Engineer: The target is an HNH homing endonuclease: MKRYCDEHPEEWKDLVYMGVEMPGYEVSSYGRIRNKKTGKIYRESVAGRSGGYAVARIRDPYGNKTSSGSRVKSLSIYIHRAKAEAFIPNVNNLPFVNHIDGNKRNHDLYNLEWVTQSENQIHALTHGLSSCYGDAHHWAKLTKDQIEEIKTLKGTGSAAKIAKIYDVNAETVRRIWIGKQRSKNIQ

The starting design is a 64-residue minibinder: MSLLYMVQKRFLADAARFQFGRSPEEAERIAERVLDRLADEGRFDNDPHELWQALTAFLEEERR

Where do they meet?

Analyst: Binder helix 1 lies across target loops around M18–M22, D60–Y62 and N93–P95, while helix 3 meets target P95, F96 and Q117. All structures and binding effects here are computed predictions, not measurements.

Engineer: The first step is F18R+Q19H+H49P. Binder F18 rests on target N93, Q19 hydrogen-bonds to that residue's backbone, and H49 contacts target F96. Does the variant stick better?

Analyst: No, predicted binding is far worse, with no reliable pose. Proline may disrupt helix 3, but its effect is inseparable from the other two.

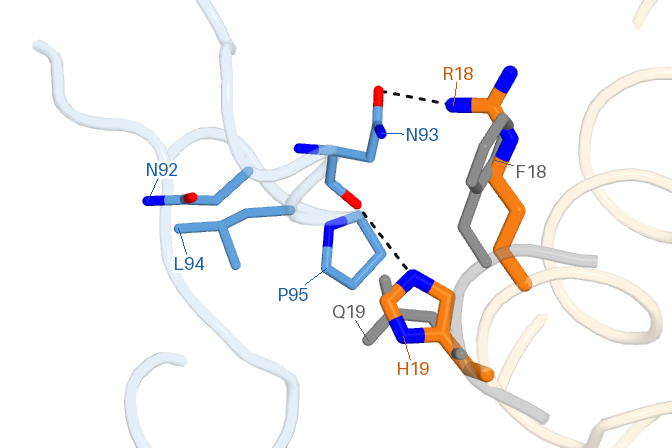
Q19H and F18R beside target N92–P95, with old side chains gray, new ones orange and target residues blue. Only one of the repeated predictions is pictured each time, with dashes for its possible hydrogen bonds; the description keeps to bonds found in a majority of the models.

Engineer: Binder R10 touches target G19, F18 meets target N93, and L51 grazes target M18. Up, down or flat for R10M+F18P+L51F?

Analyst: Sharply down in the prediction, and the binder cannot be placed confidently. Proline lacks the backbone hydrogen that helices use, so helix 1 may suffer.

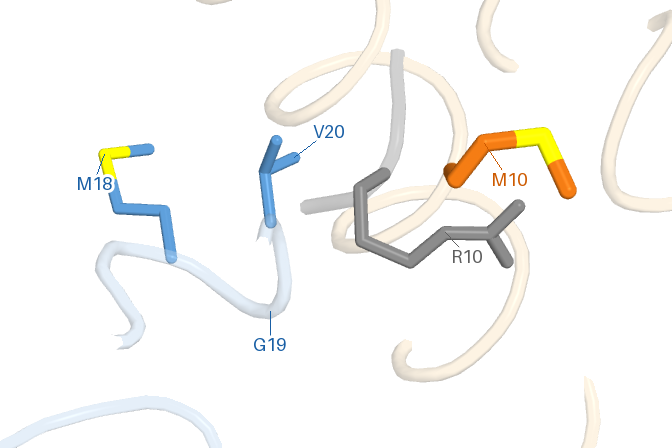
R10M near target M18, G19 and V20, with the variant overlaid on the earlier pose.

Engineer: R10K+H49Q alters the binder's contacts with target G19 and F96, respectively. True or false: it costs binding.

Analyst: False; it gains predicted binding and becomes the working design. K10 keeps the positive charge and reaches target V20 as well as G19, while Q49 stays against target F96. The added packing may help, though either mutation could be responsible.

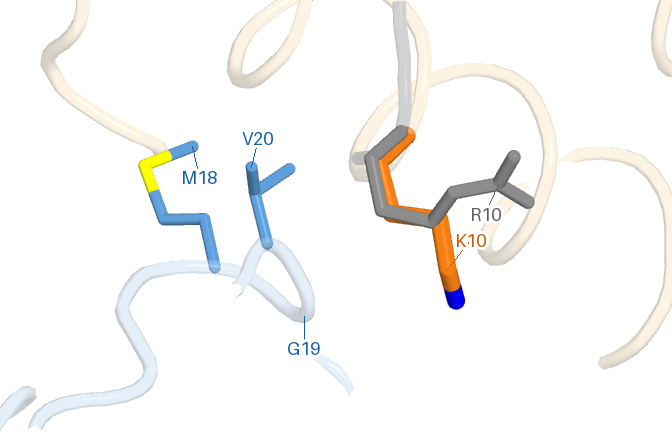
R10K beside target M18, G19 and V20.

Engineer: Binder M6 lies against target V20 and Y62, Q49 meets target F96, and F20 has no stable contact. Is M6L+F20D+Q49Y better or worse than the working design?

Analyst: Far worse, as modelled. L6 only brushes target V20, Y49 leaves target F96 for S118, N120 and Q121, and D20 remains unengaged. Reduced hydrophobic packing is a plausible cause.

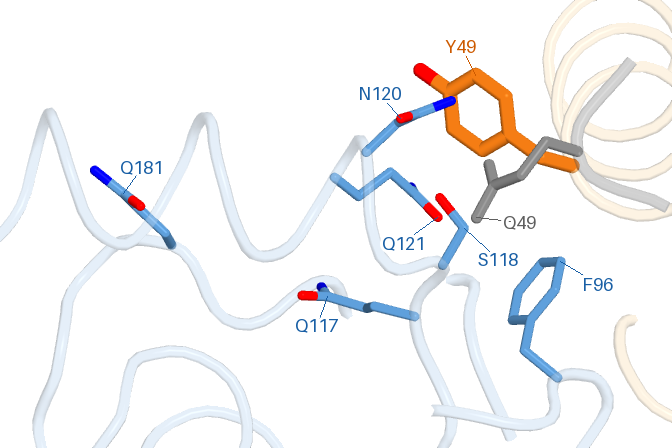
Q49Y with target F96, Q117, S118, N120 and Q121.

Engineer: Binder S2 skims target N64 and K73, and L51 skims target M18. Gain, loss or no change from S2V+L51F?

Analyst: A large predicted loss. The pose shifts, V2 just grazes target N64, and F51 holds no contact. The bulky ring may disturb how the binder's helices fit together.

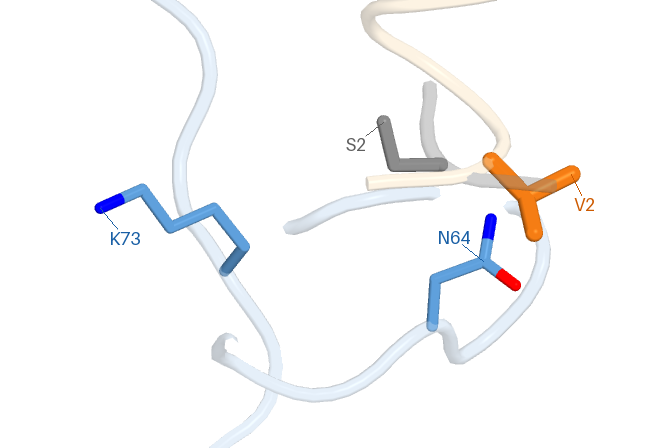
S2V near target N64 and K73.

Engineer: Binder V7 sits on target M18 and V20, D45 brushes target R49, and Q53 has no regular partner. What is expected from V7A+D45S+Q53D?

Analyst: Probably improved binding, and all three carry forward. A7 keeps both contacts, while S45 and D53 make no lasting ones. Binder L3 trades target L75 for P23, and the L3 and L4 backbones now hydrogen-bond to target D60. Helix 1 may seat better, though no mutation is isolated.

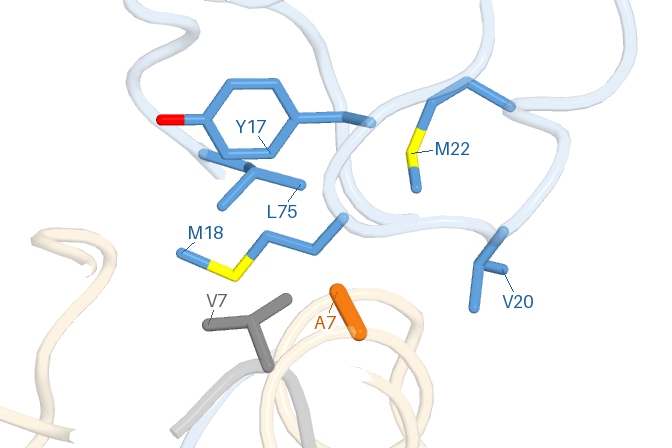
V7A among target Y17, M18, V20, M22 and L75.

Engineer: Binder F11 contacts target M18, R81 and P95; Q19 meets target N93 and P95; P48 nestles among target M18, Y78, R81 and F96. Does F11E+Q19M+P48F improve binding?

Analyst: No, computed binding falls steeply, leaving no trustworthy pose. Likely liabilities are a charge on a largely nonpolar patch, a lost hydrogen-bonding side chain and crowding at position 48.

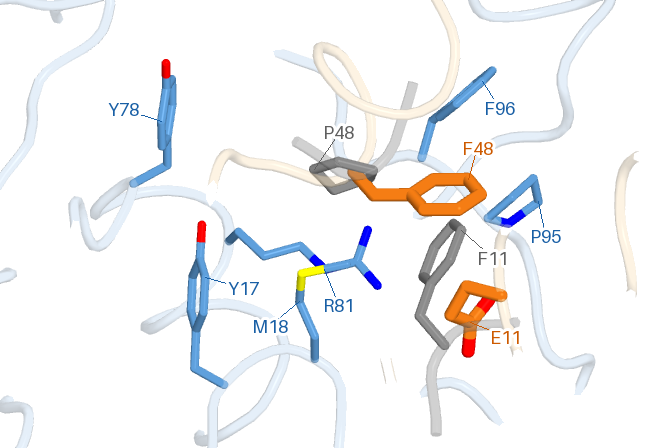
P48F and F11E with target M18, Y78, R81, P95 and F96.

Engineer: F11V+P48I puts branched hydrophobic residues at two of those positions, both facing target M18 and R81. Up, down or flat?

Analyst: Far down, again without a dependable predicted pose. This suggests the patch needs a particular shape as well as hydrophobicity.

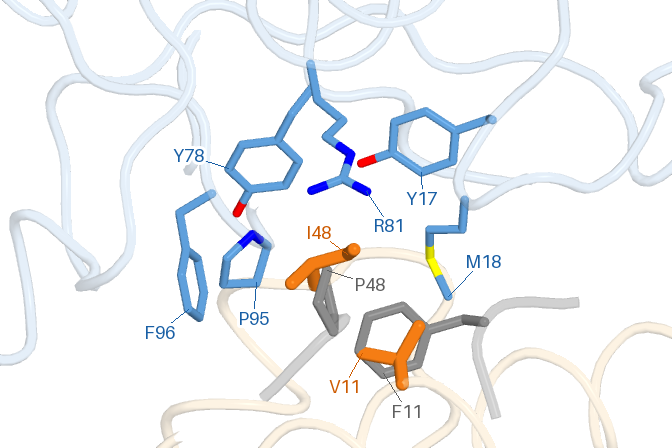
P48I and F11V with target M18, Y78, R81, P95 and F96.

Engineer: Binder S2 lightly touches the target's D60 loop, Y5 has no persistent contact, and F18 rests on target N93. True or false: S2H+Y5T+F18Q costs binding.

Analyst: True, much predicted binding is lost. H2 hydrogen-bonds to target D60 and Q18 still meets target N93, but binder L4 loses its hydrogen bond and Q19 releases target N93 and P95. Those losses may outweigh the new bond.

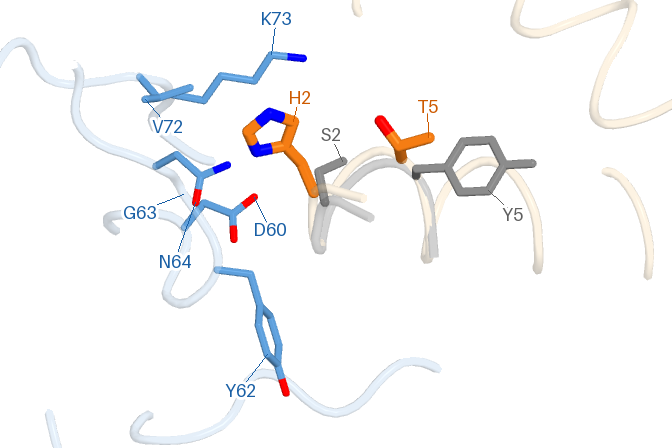
S2H and Y5T near target D60, Y62, G63, N64, V72 and K73.

Engineer: Binder L3 contacts target M22, P23, D60 and P61, M6 covers target V20, and N46 hydrogen-bonds with target Y17 and S76. Is L3P+M6E+N46I better or worse?

Analyst: Worse; modelled binding drops and the pose changes. P3 meets target V20 and Y62, E6 disengages, and I46 makes only glancing contacts. Proline cannot donate L3's backbone hydrogen bond to target D60, which may contribute.

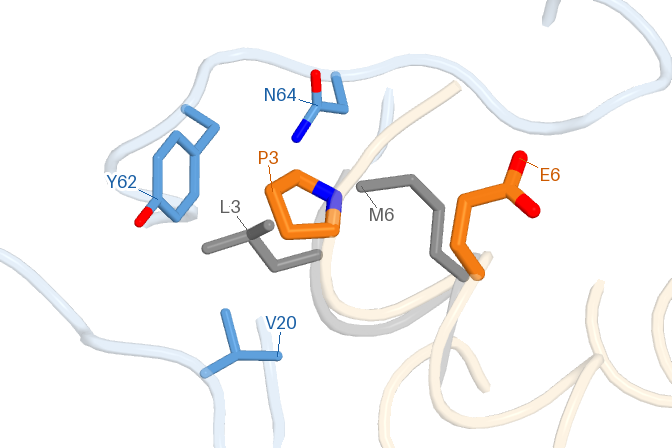
L3P and M6E near target V20, Y62 and N64, with the old binder overlaid on the new pose.

Engineer: Binder F44 lacks a steady partner, P48 sits among target M18, Y78, R81 and F96, and L51 contacts target M18. Gain, loss or no change from F44L+P48R+L51V?

Analyst: A heavy predicted loss, with no convincing placement. Arginine may be too long and repel target R81, while the two smaller residues could loosen the binder's core.

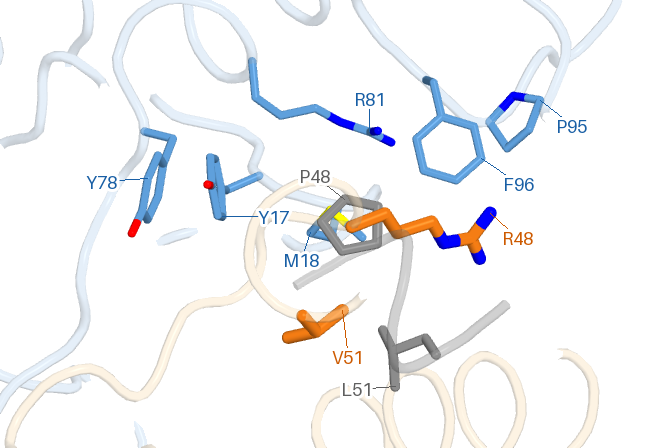
P48R and L51V with target M18, Y78, R81 and F96.

Engineer: Binder M1 grazes target Y62, F44 is unengaged, and P48 occupies that same patch. What is expected from M1Y+F44M+P48F?

Analyst: Probably much diminished binding. Y1 and M44 find no stable partners, and F48 keeps target M18, R81 and F96 but loses Y78. Hydrogen bonds from binder L4 and N46 to target D60 and Y17 also disappear, perhaps because the larger ring displaces the binder.

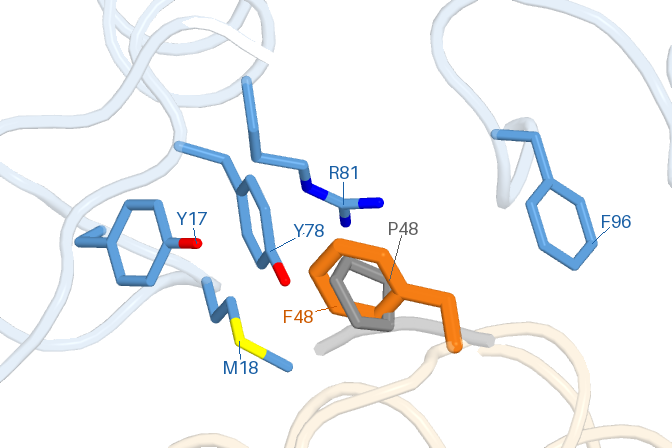
P48F among target Y17, M18, Y78, R81 and F96.

Engineer: M1L+M6I replaces the methionines that brush target Y62 and cover target V20. Does it make the binder stick better?

Analyst: No, predicted binding is worse. Neither replacement holds a contact, the pose moves, and binder L3 loses target M22, P23 and its bond to D60. Isoleucine may lack methionine's flexible reach.

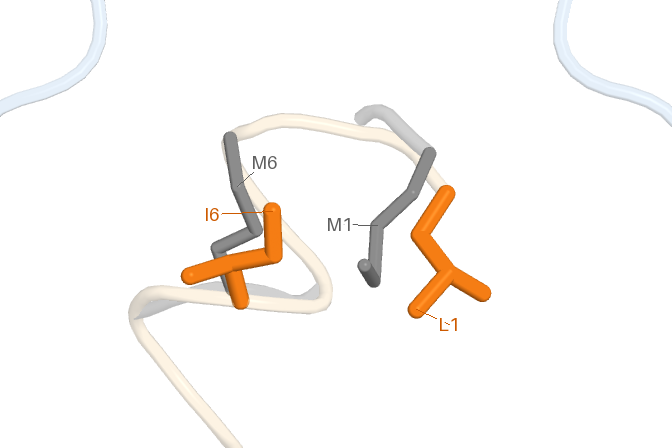
M6I and M1L, with the old binder overlaid on the new pose and no target residue close enough to draw.

Engineer: Binder A7 touches target M18 and V20, N46 hydrogen-bonds with target Y17 and S76, and D53 has no firm contact. Up, down or flat for A7V+N46L+D53Q?

Analyst: About flat in the prediction, so the working design stays. V7 keeps both contacts and L46 leans on target L75, while the binder's backbone bonds to target D60 vanish. New packing may compensate, so those bonds appear dispensable here.

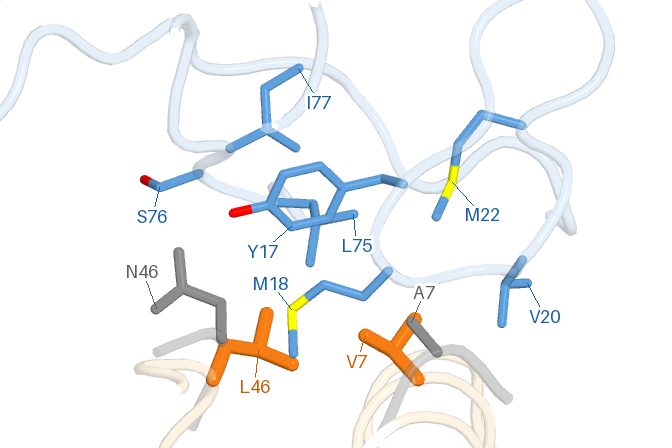
N46L and A7V with target Y17, M18, V20, L75 and S76.

Engineer: Binder Q19 bonds to target N93's backbone, Q49 meets target F96, and W52 spans target P95, F96 and Q117. True or false: Q19P+Q49L+W52Y costs binding.

Analyst: True, and the computed loss is large. In a shifted pose, L49 contacts target Y53 and F96, while Y52 hydrogen-bonds to target Q117 but leaves P95. Binder P19 loses glutamine's hydrogen bond and may distort helix 1.

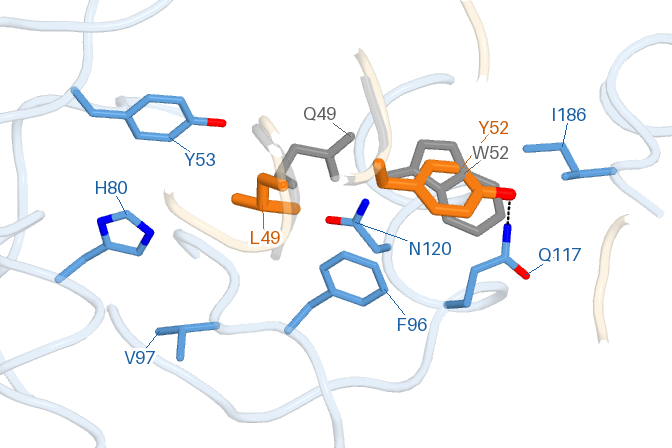
W52Y and Q49L near target Y53, F96 and Q117, with the old binder overlaid on the new pose.

Engineer: Neither binder D14 nor E50 consistently touches the target. Is D14N+E50V better or worse than the working design?

Analyst: Better; predicted binding improves and both are kept. Neither new residue makes a steady contact, but binder D47 gains a hydrogen bond to target Y78. Removing two negative charges may help indirectly; direct contacts at the mutated positions do not explain it.

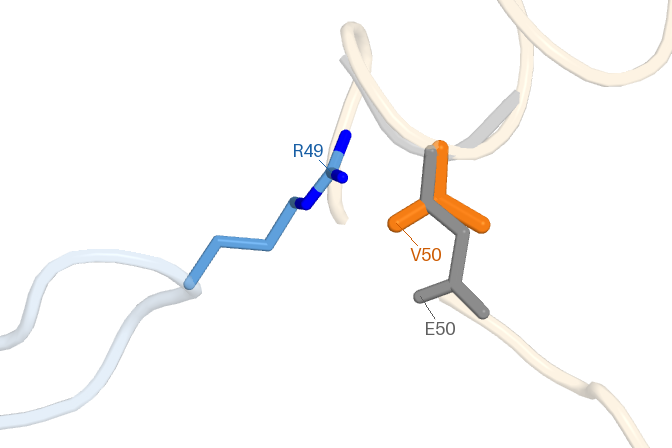
E50V near target R49.

Engineer: Which design is best overall?

Analyst: The one carrying V7A+R10K+D14N+D45S+H49Q+E50V+Q53D, predicted to bind far better than the start: MSLLYMAQKKFLANAARFQFGRSPEEAERIAERVLDRLADEGRFSNDPQVLWDALTAFLEEERR

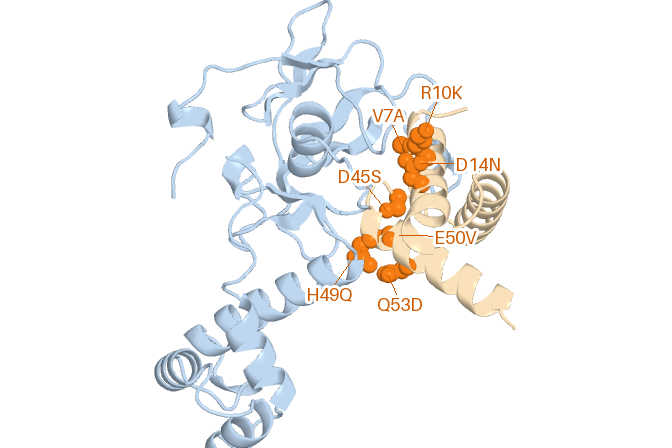
The final complex, with the target pale blue, the binder pale orange and side chains that differ from the start as orange spheres.

Engineer: What does this target want from a binder?

Analyst: The predictions favor aromatic F11 and compact P48 against target M18 and R81, with Q49 and the broad W52 ring on target F96. Along helix 1, they favor hydrophobic L3 on target M22 and P23, flexible M6 and K10 on target V20, and a small nonpolar residue at position 7. Binder F18 packs against target N93, while Q19, N46 and D47 hydrogen-bond to target N93, S76 and Y78, respectively, although leucine appears tolerable at 46.

Because the mutations come in groups, individual preferences remain inferences. The predictions argue against new prolines in the helices, bulkier residues at 48, shrinking or charging F11, and replacing M6, F18, Q19 or L51.